Shaping an antibody interface against a Myroides transferase

The target was an adenylyltransferase/cytidyltransferase family protein from Myroides. The site spanned helices, strands and loops, mixing hydrophobic side chains with polar and acidic ones.

Target sequence: MKTGITFIAFDHLHAGYISMLEEAKSQCDYLIVGLQTNPNNKKDYKVLTPKSLVERYIQLNACKYVDEIVPYITDQDLEDIMCSFNIDVRIIGEEYKGKNFTAKSYCLKKGIEIYYNKR

Starting antibody Fv: VH: EVQLVESGGGLVQPGGSLRLSCAASGFFIIFYTIHWVRQAPGKGLEWVASILALLGRISYADSVKGRFTISADTSKNTAYLQMNSLRAEDTAVYYCARDTFYLRRKNHRIYNFGMPYWGQGTLVTVSS VL: DIQMTQSPSSLSASVGDRVTITCRASQSISNRFAWYQQKPGKAPKLLIYSASSLYSGVPSRFSGSRSGTDFTLTISSLQPEDFATYYCQQNYSGPLTFGQGTKVEIK

Residues are numbered sequentially along each chain, not by an antibody convention. All structures and binding effects here were computed, and only experiments could confirm them. Each step altered the working design, the best one found up to that point.

Incorporating heavy-chain F101L and Y111M was predicted to reduce affinity. In CDR-H3, Phe101 had rested on target Pro71, while Tyr111 had no lasting contact. Aromatic rings stack well against proline, so leucine may have been a poorer partner, but the variant could not be placed reliably on the target. The starting design was retained.

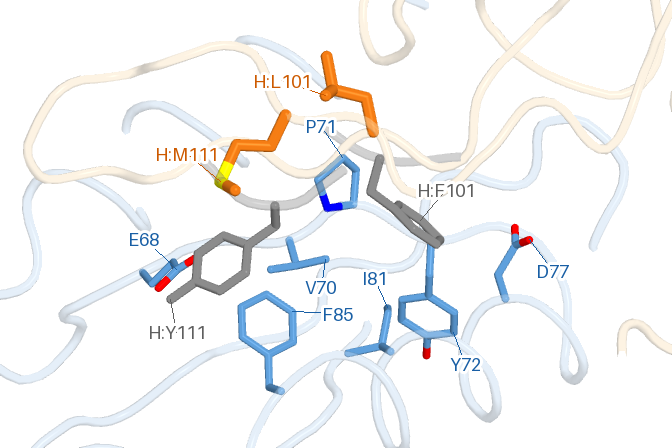
Heavy-chain F101L and Y111M with target Val70, Pro71 and Phe85, showing old side chains in gray, new ones in orange and target residues in blue. The close-ups each come from a single predicted structure, whose polar contacts are dashed; the description keeps to bonds found in a majority of the models.

Per the model, heavy-chain F28A with light-chain Y49A probably lowered affinity. Phe28 in CDR-H1 had covered target Pro39, Leu48, Thr49, Pro50 and Leu53. Framework Tyr49 had hydrogen-bonded to target Asp80 and touched Cys83. Trimming both rings to methyl groups plausibly removed too much packing, though no dependable binding geometry emerged to show it. Both changes were dropped.

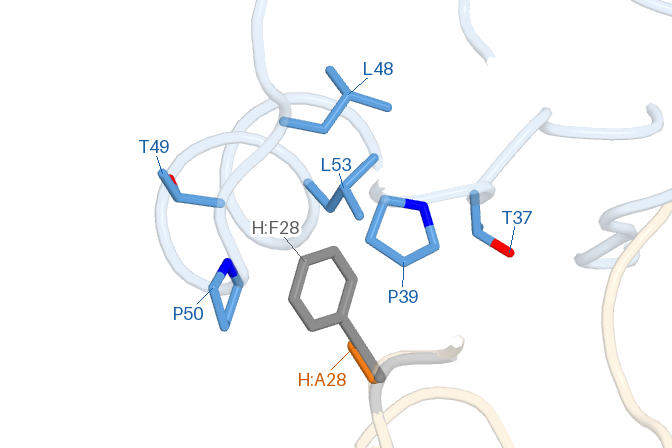
Heavy-chain F28A, overlaid on the earlier pose, beside target Pro39, Leu48, Pro50 and Leu53.

For binding, heavy-chain F31M with Y32F was predicted to be beneficial. Met31 kept Phe31's contacts with target Thr37, Leu53 and Tyr57 but lost Val54. Phe32 stayed on target Ile73, giving up Pro71 and the tyrosine's hydrogen bond to Thr37. Elsewhere, heavy-chain Phe113 gained target Ile81. The local losses do not explain the improvement, although a flexible methionine and a less polar ring may have seated the loop more comfortably. This became the working design.

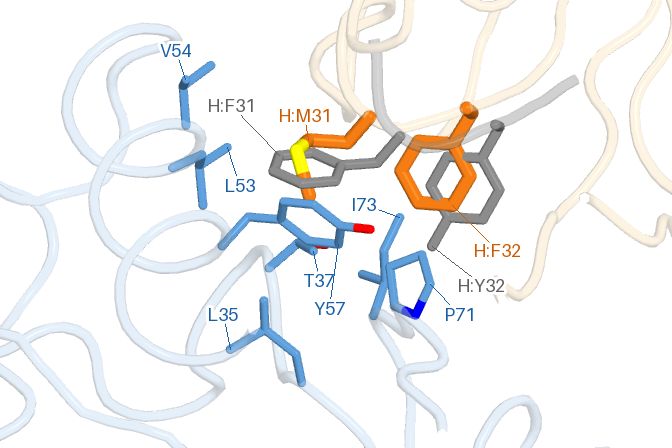
Heavy-chain F31M and Y32F with target Thr37, Leu53, Tyr57 and Ile73.

Introducing heavy-chain F32L and F113R was expected to weaken binding. Phe32 had lain against target Ile73, and Phe113 in CDR-H3 against target Val70, Ile81, Ser84 and Phe85. The variant's placement was uncertain, but burying a charged arginine in that largely hydrophobic patch would probably be costly. Losing the ring at position 32 may also have mattered, and neither change was kept.

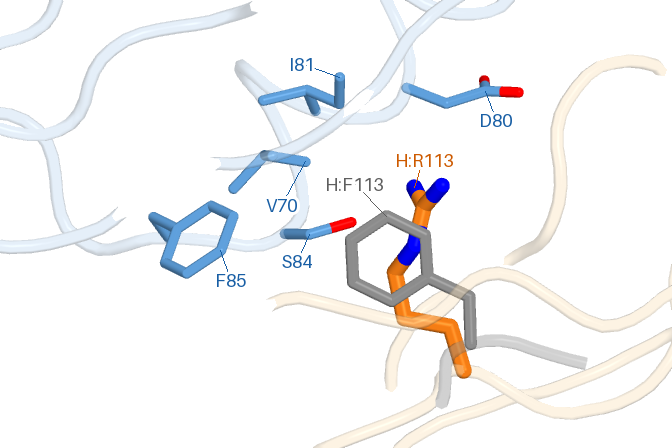
Heavy-chain F113R with target Val70, Ile81, Ser84 and Phe85.

According to the model, heavy-chain Y102I with R105H probably left affinity about the same. In CDR-H3, Ile102 met target Glu68, Val70 and Phe85 as the tyrosine had. His105 preserved the arginine's hydrogen bonds to the backbone of target Asn61, Val66 and Asp67, losing the bond to Cys63 but adding one to the Asn61 side chain. Each replacement seemed to do its predecessor's job, and the working design stayed as it was.

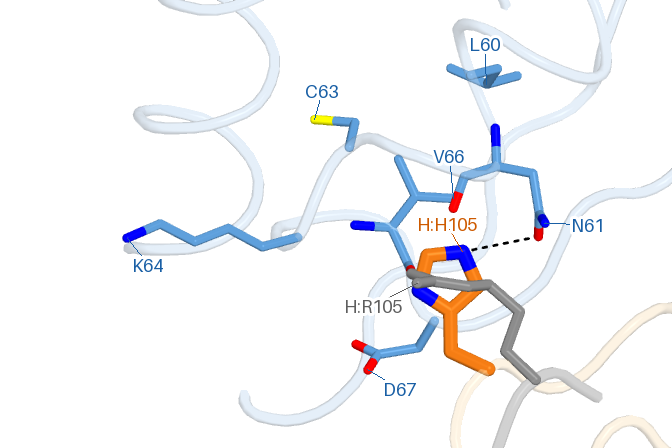
Heavy-chain R105H with target Asn61, Cys63, Val66 and Asp67.

For predicted binding, heavy-chain T100L with F101W was highly beneficial. Thr100 had only grazed target Val70 and Pro71, whereas Leu100 settled against Asp77 and Ile81. Trp101 kept the phenylalanine's contact with target Pro71 and also reached Tyr57. Larger hydrophobic side chains probably filled the space between CDR-H3 and the target better, outweighing losses such as the backbone hydrogen bond from heavy-chain Leu103 to target Ile69. Both changes were carried forward, their separate contributions unknown.

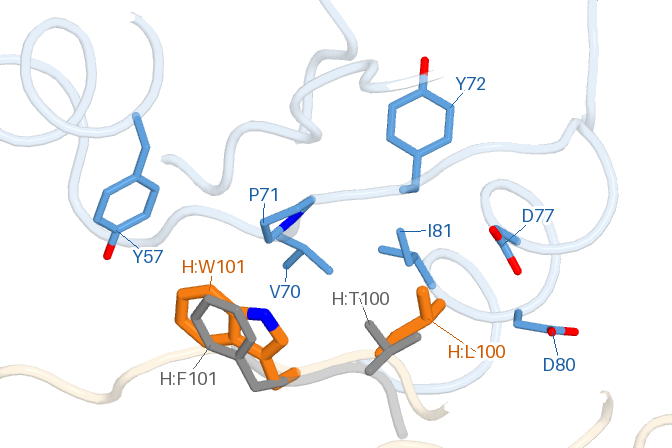
Heavy-chain T100L and F101W with target Tyr57, Pro71, Asp77 and Ile81.

Incorporating heavy-chain F28P and R105T was predicted to reduce affinity sharply. Of Phe28's broad footprint, Pro28 retained only target Leu53. Arg105 had hydrogen-bonded to target Asn61 and Val66, while Thr105 merely brushed Glu68, probably being too short to reach them. Heavy-chain Phe32 also came away from target Pro71. Either change could have been responsible, and the pair was discarded.

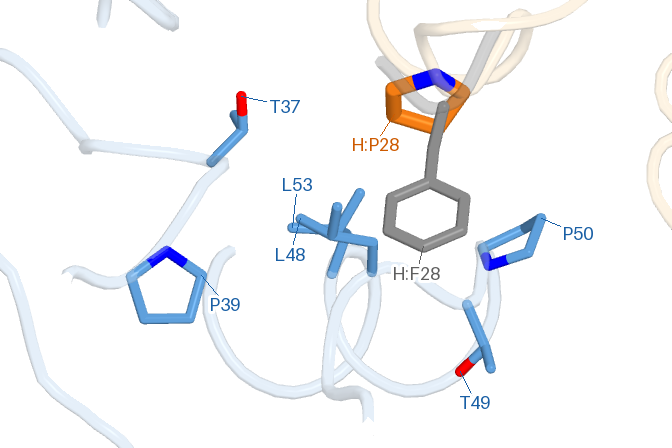
Heavy-chain F28P with target Pro39, Leu48, Pro50 and Leu53.

Per the model, heavy-chain F28P with R104N probably boosted affinity. Pro28 traded the phenylalanine's wide coverage for target Thr37 and Leu53, and heavy-chain framework Thr74 gained contact with target Pro50. Asn104 in CDR-H3 lost the arginine's salt bridge to target Glu68 and scarcely touched it. Because the previous step also contained F28P, its large drop most likely reflected the loss of Arg105. The contacts did not reveal which change brought the gain here, and both entered the working design.

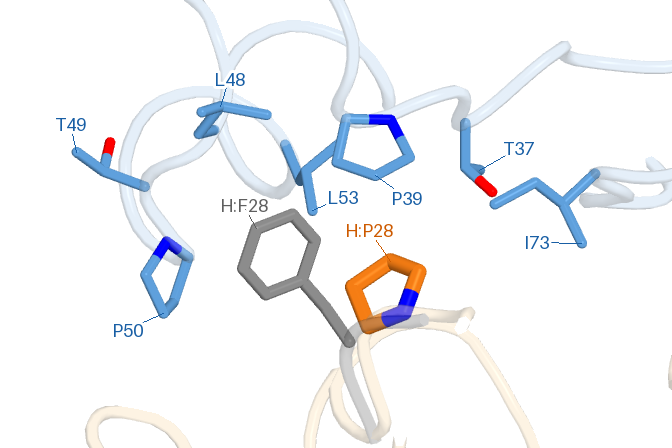
Heavy-chain F28P with target Thr37, Pro50, Leu53 and Ile73.

For binding, light-chain Y49G with S50A was computed to be neutral. Gly49 lost the tyrosine's hold on target Asp80 and Cys83, and Ala50 in CDR-L2 exchanged a hydrogen bond to target Ser84 for contact with Cys83. New contacts may have compensated: heavy-chain Tyr117 hydrogen-bonded to target Thr74, and light-chain Ser53 met target Cys83. This tolerance suggested that F28A had been the costlier half of the earlier alanine pair. The working design was unchanged.

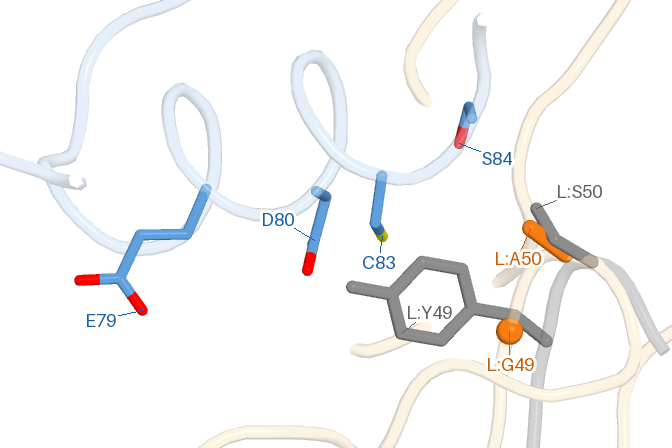
Light-chain Y49G and S50A with target Asp80, Cys83 and Ser84.

Introducing heavy-chain L100K and Y117A was expected to cut affinity greatly. Lys100 formed salt bridges with target Asp77 and Asp80 but lost the leucine's contact with Ile81. Tyr117 had only skimmed target Thr74, Gln76 and Asp77, and Ala117 made no lasting contact. Lysine was therefore the likelier cause, since salt bridges often fail to repay the cost of stripping water from a charge and losing hydrophobic packing. Neither change was adopted.

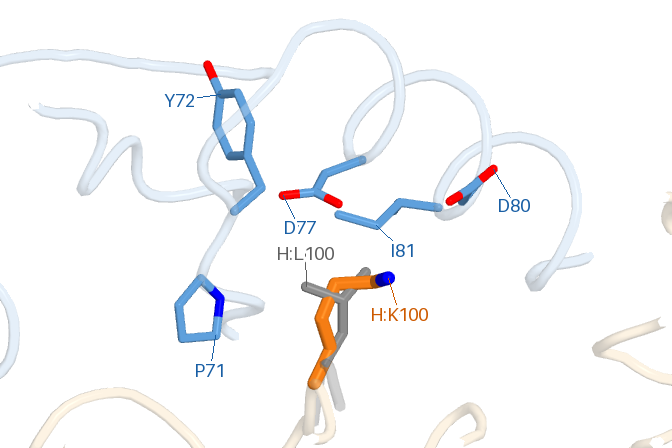
Heavy-chain L100K with target Asp77, Asp80 and Ile81.

In the model, light-chain F33L with Y55Q probably did not alter affinity much. Position 33 in CDR-L1 made no consistent target contact with either side chain. In CDR-L2, Tyr55 had leaned on target Gln76, while Gln55 only brushed Gln76 and Asp80, suggesting that the ring contributed little. The working design stood.

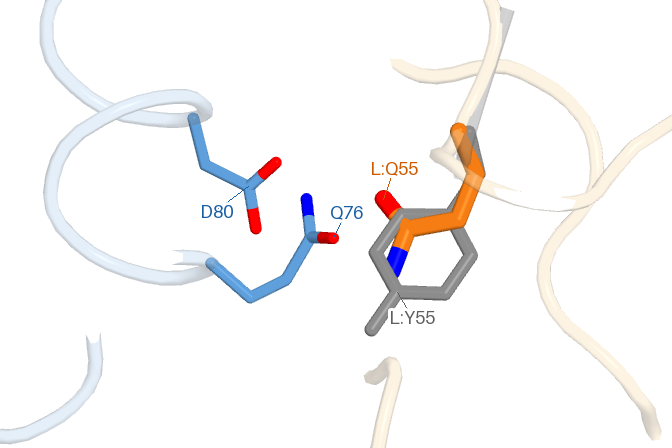
Light-chain Y55Q with target Gln76 and Asp80.

For modelled binding, heavy-chain L54I with light-chain Y49N was neutral. Ile54 in CDR-H2 covered target Val54 and Tyr57 just as its isomer leucine had. Asn49 kept a hydrogen bond to target Asp80 without the tyrosine's packing, again suggesting that this ring was dispensable. The changes were not carried forward.

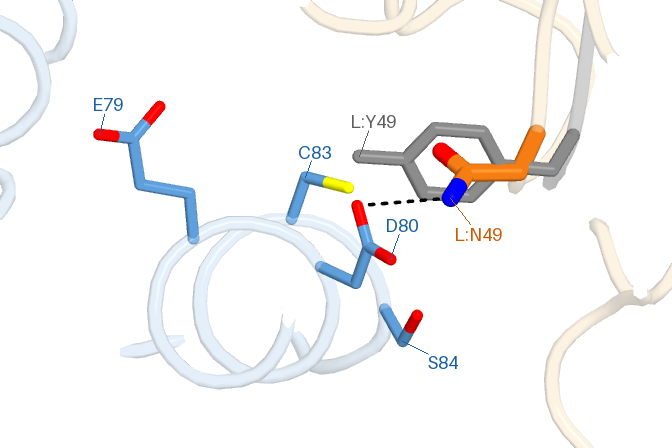
Light-chain Y49N with target Asp80 and Cys83.

Incorporating heavy-chain P28Y and M31F was predicted to reduce affinity. Tyr28 left target Thr37 but spread over Pro39, Leu48, Thr49, Pro50 and Leu53, hydrogen-bonding to the Leu48 backbone. Phe31 added target Val54 to the methionine's contacts. However, heavy-chain Ile30 and Thr74 both lost target Pro50, so the bulky rings may have gained contact at other residues' expense. The working design kept Pro28 and Met31.

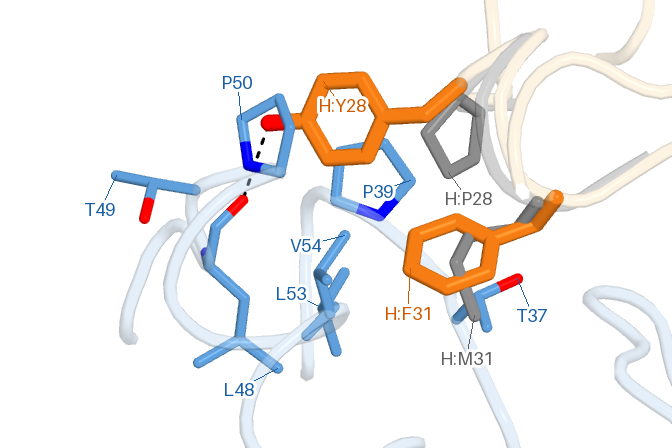
Heavy-chain P28Y and M31F with target Leu48, Pro50, Leu53 and Val54.

Per the model, heavy-chain P28L with L55F probably lowered affinity. Leu28 kept target Leu53 and exchanged Thr37 for Leu48, Thr49 and Pro50. Phe55 in CDR-H2 pressed against target Tyr57, which Leu55 had hardly reached. These added contacts do not explain the decline, though proline's rigidity may have helped hold CDR-H1 in shape. Both changes were set aside.

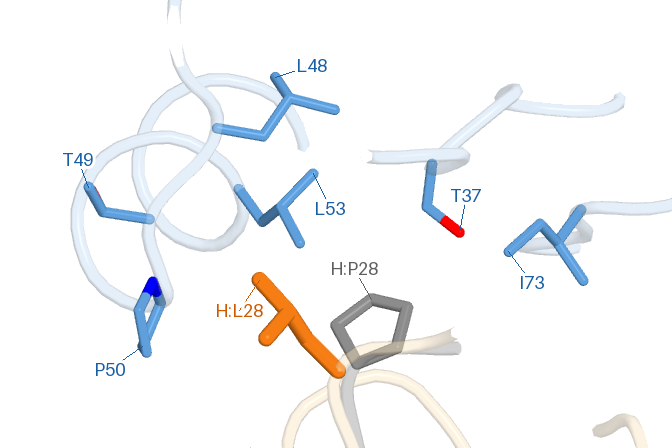
Heavy-chain P28L with target Thr37, Leu48, Pro50 and Leu53.

The best design overall carried heavy-chain F28P, F31M, Y32F, T100L, F101W and R104N with the original light chain, and was predicted to bind far better than the start.

Final sequence: VH: EVQLVESGGGLVQPGGSLRLSCAASGFPIIMFTIHWVRQAPGKGLEWVASILALLGRISYADSVKGRFTISADTSKNTAYLQMNSLRAEDTAVYYCARDLWYLNRKNHRIYNFGMPYWGQGTLVTVSS VL: DIQMTQSPSSLSASVGDRVTITCRASQSISNRFAWYQQKPGKAPKLLIYSASSLYSGVPSRFSGSRSGTDFTLTISSLQPEDFATYYCQQNYSGPLTFGQGTKVEIK

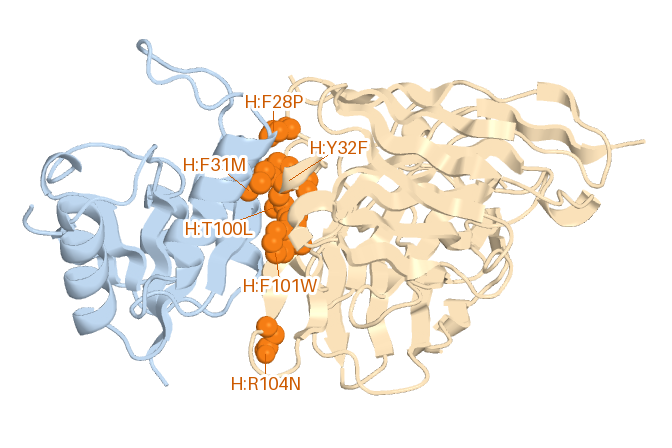
The final complex, with the target in pale blue, the antibody in pale orange and side chains that differ from the start as orange spheres.

Against this target, the predictions favored a hydrophobic heavy-chain core: Leu100 on target Ile81, Trp101 across target Tyr57 and Pro71, and Phe113 on the patch around target Phe85. Heavy-chain position 105 appeared to need a hydrogen-bond donor able to reach the backbone of target Asn61 and Val66, such as arginine or histidine. In CDR-H1, the preferred combination was Pro28 and Met31 against target Thr37 and Leu53, with Phe32 on target Ile73. Heavy-chain positions 54 and 102 accepted isoleucine, and light-chain positions 49, 50 and 55 tolerated smaller side chains.

With the caution that every change was tested in a pair, the predictions argued against positive charge at heavy-chain positions 100 and 113, leucine at 101, threonine at 105, and alanine at 28. They also favored keeping heavy-chain Pro28 over bulkier replacements, even those that touched more of the target.